# Designing a minibinder for a putative tail fiber assembly protein

The target is a putative tail fiber assembly protein from Enterobacterales.

Target sequence: MVRSQKCELMKTPFTSAQWQQQAGYEKQHLMGVAKEHIASLQYAVDLKMATDEEQAALAEWKKYCVLLNRVDCSAAPDIQWPELPS

Starting binder: SREKKIFQAEFYLKMLEHYAEIEDIPEEYREKLYSLIKEGIKLLKELLKALKAGDKKRSRKIIREVRPILREVIRIAKKLGMVKGISENSLLQ

Co-folded model of the target and the binder:
């Protein structure tokens, strides 16, 4: 069997709506994780307690949040999830 | 929410049942992947039963047990080009 499309190469048991709903749940969870890290690191910066590493981590989590917010769940399963900061 | 967890448990169960039927697994991964799929299916079925019964303690225990299995299956599946678009960092979260 010769296939030229992702759906044909990887026969899946899911509709577009099911893929999109799953992606929505994933995005919502990851946004929450990012916001918690940002809030915690921002407190360290605000209190002048942040190390250089914490300041760099804050920037990385903010960048991650920006990229994640741009994820278009309607394109599921064709989604490139941004890499999680360390 | 319980409804979200039921959806996700059914989503991953259907995915693993689909993978269990794939014939073209490279020999290097075959035994490991099918072993993980078999255990994952068992745990996801038990999870669905616990979620539908409202048994929160049992559901949380099963989620902790199945999450690393799902992570490894998805890692291998991505490596083999069987799936994309699933985040390994949000499994049953």
């Amino acid at each position: 069997m010769v296939r030229s499309q992702k759906c044909e190469l990887m026969k899946t048991p899911f509709t577009s709506a099911q893929w999109q709903q799953q992606a929505g749940y994933e995005k919502q969870h990851l946004m929450g994780v990012a916001k918690e890290h940002i809030a915690s690191l921002q407190y360290a910066v605000d209190l002048k307690m942040a190390t250089d590493e914490e300041q760099a981590a804050l920037a990385e989590w903010k960048k991650y949040c920006v990229l994640l917010n741009r994820v278009d769940c309607s394109a599921a399963p064709d989604i490139q999830w941004p890499e999680l900061p360390s | 929410s319980r409804e979200k967890k039921i959806f996700q448990a059914e989503f991953y169960l259907k995915m693993l049942e689909h993978y269990a039927e794939i014939e073209d697994i490279p020999e290097e991964y075959r035994e490991k992947l099918y072993s993980l799929i078999k255990e994952g299916i068992k745990l996801l079925k038990e999870l669905l039963k616990a979620l539908k019964a409202g048994d929160k303690k049992r559901s949380r225990k099963i989620i902790r047990e199945v999450r690393p299995i799902l992570r490894e299956v998805i890692r291998i599946a991505k490596k083999l080009g069987m799936v994309k678009g699933i985040s390994e960092n949000s499994l049953l979260q």

Every structure and binding effect described here is computed rather than measured.

## 1. G85W

What does G85W do in the binder's C-terminal loop?

Result: It is predicted to be tolerated. Tryptophan gives up glycine's backbone hydrogen bond to target Trp81, bonds to the Pro77 backbone, and touches Trp19, Gln22, Ala23, Glu26 and Trp81. Neighboring binder residues lose contacts, perhaps offsetting these gains. The starting design remains the current lead.

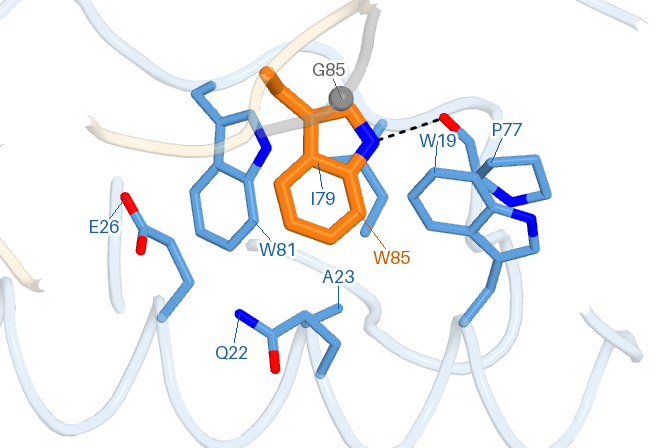
G85W near target Trp19, Pro77 and Trp81, with the old side chain gray, the new one orange and target residues blue. Dashes in these pictures mark polar contacts in a single prediction; only those that persist from model to model count as bonds in the text.

## 2. M15E

How does M15E, in the binder's first helix, fare?

Result: The prediction is that it is damaging. Methionine lies against target Phe14, whereas glutamate cannot be placed with confidence. A charge probably suits this aromatic surface poorly.

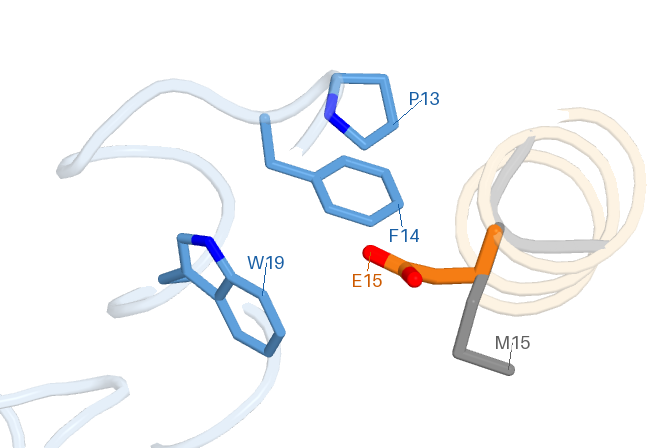
M15E laid onto the earlier pose, near target Pro13, Phe14 and Trp19.

## 3. K84F

What follows from K84F in the loop?

Result: This mutation is predicted to be tolerated. Lysine's salt bridge to target Asp78 disappears, while phenylalanine rests against Pro77 and Asp78. The added packing may compensate.

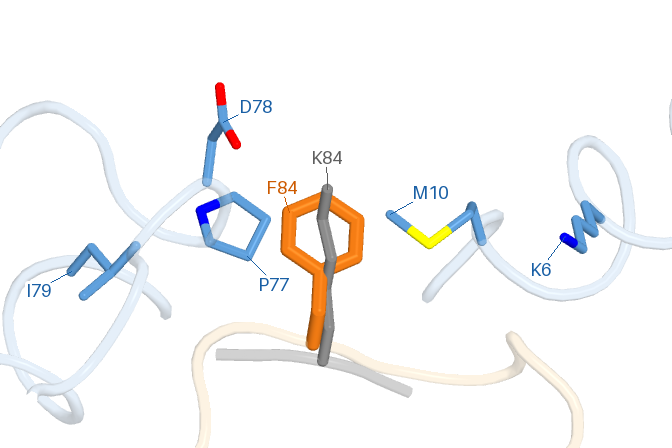
K84F beside target Pro77 and Asp78.

## 4. K4Y

What is the effect of K4Y, early in the first helix?

Result: It is predicted to be damaging. Tyrosine keeps lysine's contact with target Tyr25, reaches His29 and hydrogen-bonds to Glu26. However, the binder shifts, losing bonds from its Tyr12 to target Gln22 and its Lys84 to target Asp78. That rearrangement may outweigh the gains.

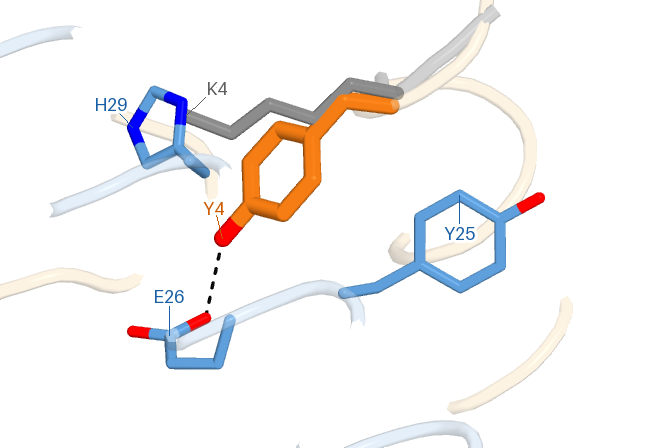
K4Y near target Tyr25, Glu26 and His29, with the old binder laid onto the new pose.

## 5. G85A

How does the loop respond to G85A?

Result: Alanine is predicted to be tolerated. It retains the backbone bond to target Trp81 and adds contacts with Trp19 and Pro77, while binder Lys84 lets go of target Asp78.

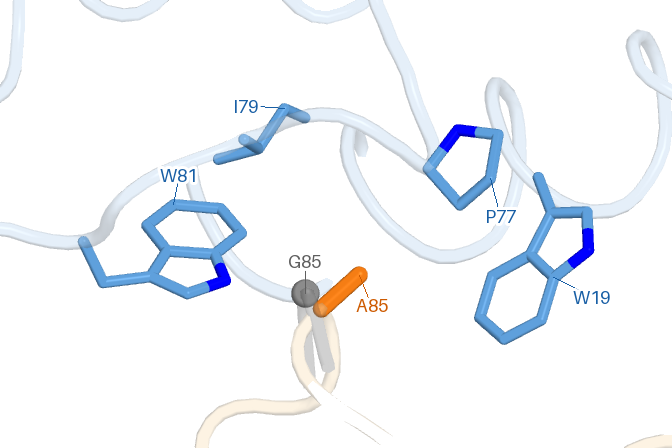
G85A among target Trp19, Pro77 and Trp81.

## 6. I86V

What happens with I86V in the loop?

Result: The mutant is predicted to be tolerated. Valine is one carbon smaller than isoleucine but still reaches target Trp19, preserving the hydrophobic contact.

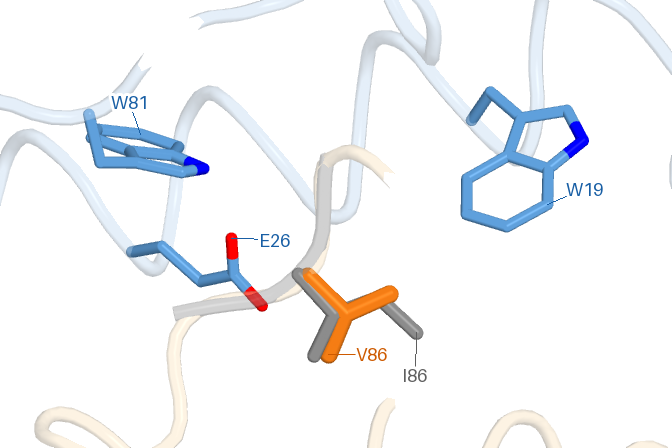
I86V near target Trp19, Glu26 and Trp81.

## 7. S90E

What does S90E do near the binder's C-terminus?

Result: It is predicted to be tolerated. Like serine, glutamate touches target Glu26 and His29, but it misses Leu30. The surrounding loop exchanges some hydrogen bonds for others, with no clear net benefit.

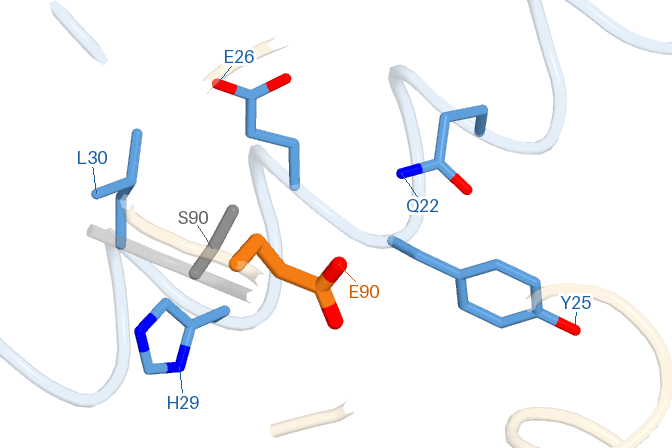
S90E near target Glu26, His29 and Leu30.

## 8. S90A

How does S90A fare at the same position?

Result: This mutation is predicted to be advantageous and joins the current lead. Alanine stays against target Glu26 and Leu30 but leaves His29. No added contact explains the gain, though a methyl group may suit Leu30 better than serine's hydroxyl does.

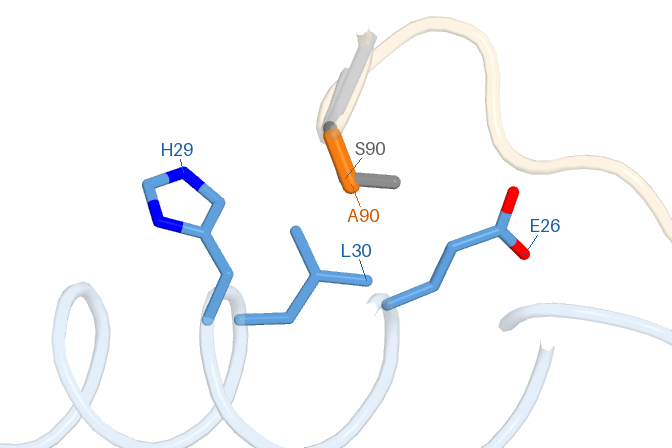
S90A near target Glu26, His29 and Leu30.

## 9. K4R

What comes of K4R in the first helix?

Result: Arginine is predicted to be tolerated. It offers a long, positively charged side chain, as lysine does, and lies against the same target ring, Tyr25.

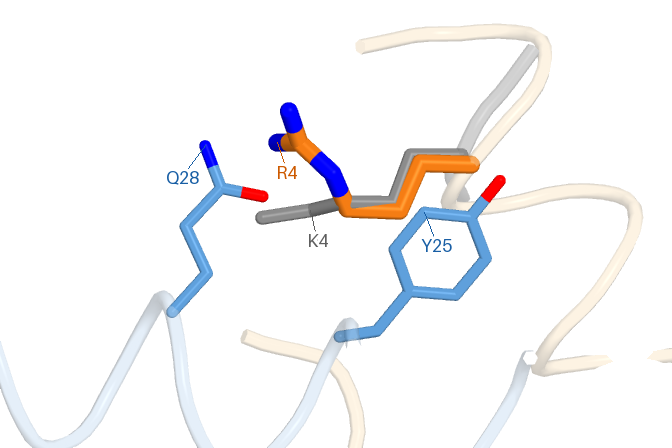
K4R near target Tyr25 and Gln28.

## 10. K4L

What does K4L do at that position?

Result: Leucine is predicted to be damaging. It still touches target Tyr25, and the loop gains contacts, but binder Phe7 and Gln8 lose target Gln18 and Tyr25, respectively. Together with the tyrosine and arginine mutants, this suggests a preference for a flexible, positive side chain.

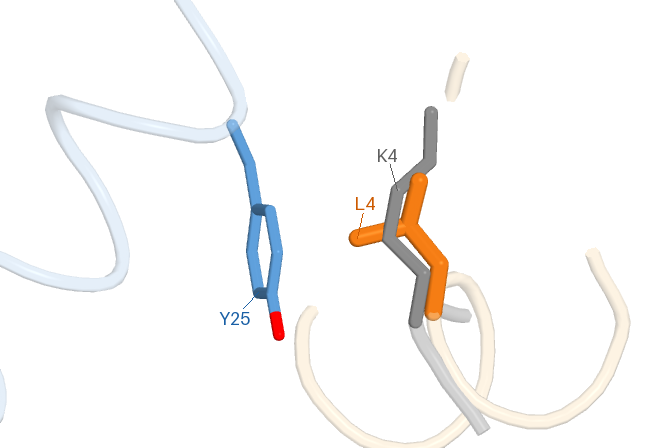
K4L beside target Tyr25.

## 11. K84R

What is the effect of K84R in the loop?

Result: The swap is predicted to be tolerated. Arginine preserves the salt bridge to target Asp78, though not lysine's close packing. Since phenylalanine also serves, the charge appears optional.

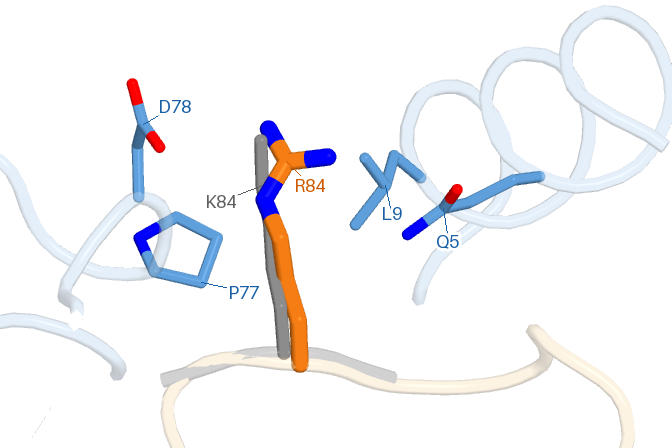
K84R near target Pro77 and Asp78.

## 12. F11H

How does the first helix respond to F11H?

Result: The mutation is predicted to be severely damaging. Phenylalanine nestles among target Phe14, Trp19 and Gln22, while histidine's placement is uncertain. A smaller, more polar ring is probably a poor substitute in this largely aromatic site.

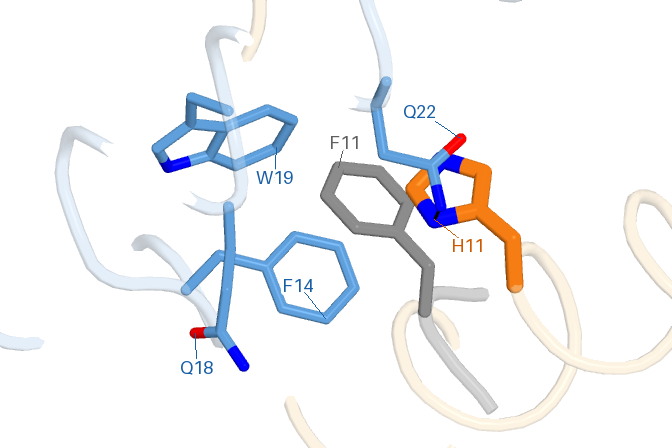
F11H among target Phe14, Trp19 and Gln22.

## 13. Q8H

What happens with Q8H, one helical turn earlier?

Result: It is predicted to be severely damaging. Histidine keeps glutamine's contact with target Tyr25, but the hydrogen bond from binder Tyr12 to target Gln22 breaks. Binder Phe7 also loses target Gln18, and binder Ala90 trades target Leu30 for His29. The rigid ring may unsettle the helix's fit.

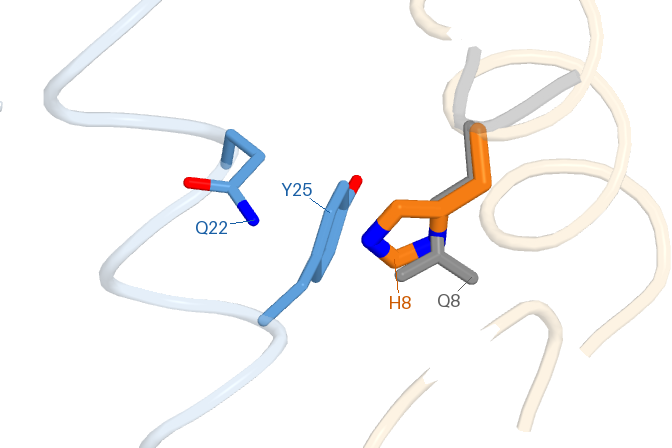
Q8H near target Gln22 and Tyr25.

## 14. Q8Y

What does Q8Y do there?

Result: Severe damage is the predicted outcome. Tyrosine touches target Tyr25 and Gln22 and bonds to the Gln22 backbone. Yet binder Tyr12 and Phe7 lose the same contacts as with histidine, and binder Lys84 loses its salt bridge. Both rings seem to disturb their neighbors.

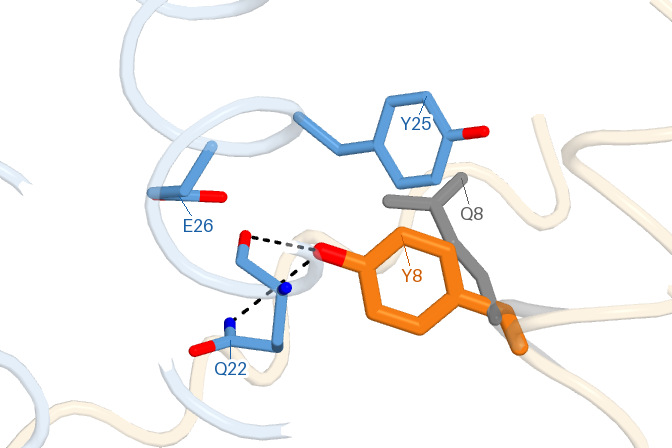
Q8Y near target Gln22, Tyr25 and Glu26.

## 15. I86A

What follows from I86A in the loop?

Result: Alanine is predicted to be severely damaging. It loses isoleucine's contact with target Trp19 and only grazes Glu26 and Trp81. Given valine's result, this position probably needs enough hydrophobic bulk to reach Trp19.

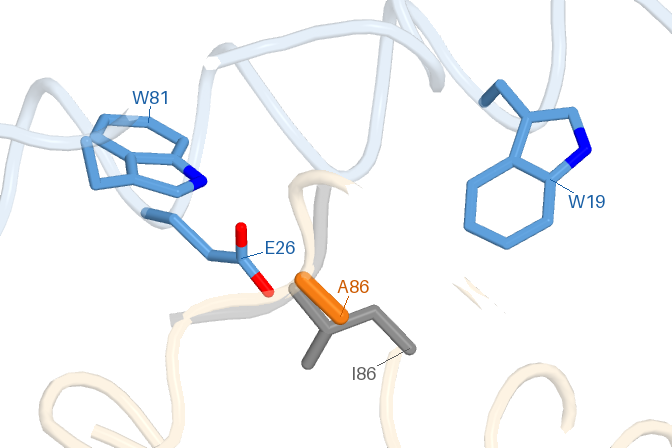
I86A near target Trp19, Glu26 and Trp81.

## 16. N89D

How does N89D, farther along the loop, fare?

Result: Aspartate is predicted to be advantageous, and the mutation joins S90A in the current lead. It touches target Leu84 as asparagine did, while binder Ser87 gains contact with target Glu26. The loop may settle better, but the contacts do not reveal why a negative charge helps.

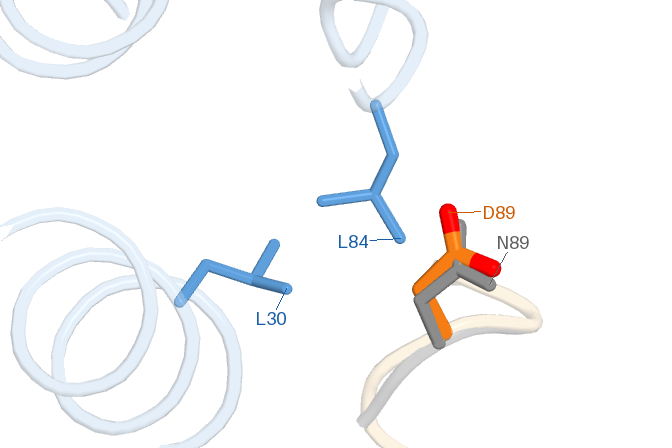
N89D near target Leu30 and Leu84.

## 17. G85E

What is the effect of G85E in the loop?

Result: It is predicted to be severely damaging. Glutamate keeps the backbone bond to target Trp81 and touches Pro77, while binder Lys84 loses target Asp78. That loss also accompanies alanine, so a likelier cause is the negative charge, close to Asp78 and nonpolar residues.

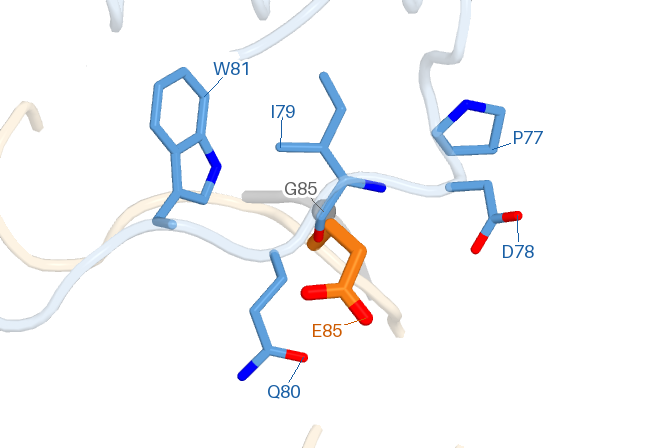
G85E near target Pro77, Asp78 and Trp81.

## 18. S87Q

What comes of S87Q in the loop?

Result: This mutant is predicted to be severely damaging. Glutamine retains serine's backbone bond to target Glu26 and its contacts with Glu26 and Trp81. It also reaches Leu30, but binder Ala90 loses that residue and binder Lys84 sits less snugly against target Asp78. The longer side chain may crowd the loop.

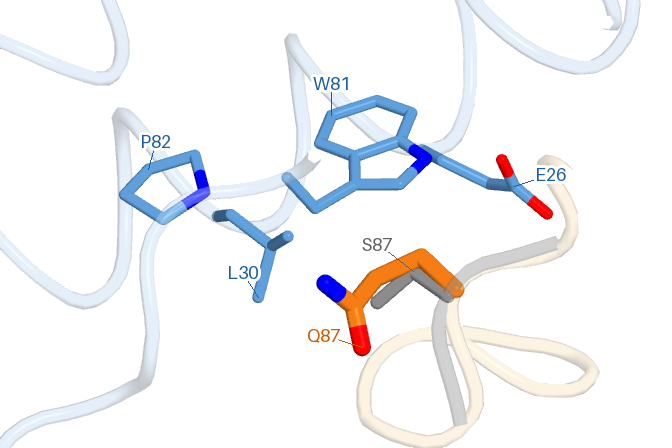
S87Q near target Glu26, Leu30 and Trp81.

## What this target wants

The best design carries N89D+S90A. Together, these mutations are predicted to be strongly advantageous relative to the start, and the interface is modelled with confidence.

Final binder: SREKKIFQAEFYLKMLEHYAEIEDIPEEYREKLYSLIKEGIKLLKELLKALKAGDKKRSRKIIREVRPILREVIRIAKKLGMVKGISEDALLQ

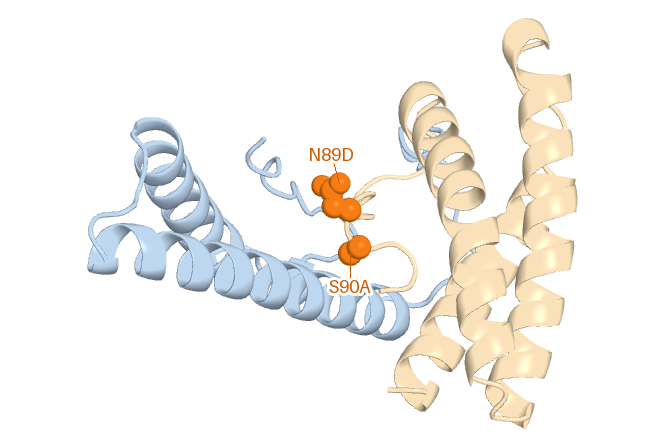
The final complex, with the target pale blue, the binder pale orange and the side chains changed by N89D+S90A as orange spheres.

In the binder's first helix, the predictions favor Phe11 and Met15 against the target's aromatic Phe14 and Trp19 patch, and lysine or arginine at position 4 and glutamine at 8 against target Tyr25. They also favor preserving binder Tyr12's hydrogen bond to target Gln22. Binder Phe7 lies along target Gln21, Gln22 and Tyr25, and binder Lys14 and His18 bond to the target backbone at Pro13 and Lys11, though none of the three is tested by mutation.

In the binder's loop, the predictions favor isoleucine or valine at 86 to reach target Trp19, a small serine at 87, aspartate at 89 and alanine at 90 beside target Leu30. Position 84 accepts lysine, arginine or phenylalanine, and 85 accepts glycine, alanine or tryptophan.

The predictions disfavor tyrosine or leucine at binder position 4, histidine or tyrosine at 8, histidine at 11, glutamate at 15 or 85, alanine at 86 and glutamine at 87. Extra contacts alone are a poor guide, since several mutants that add them cost their neighbors existing ones.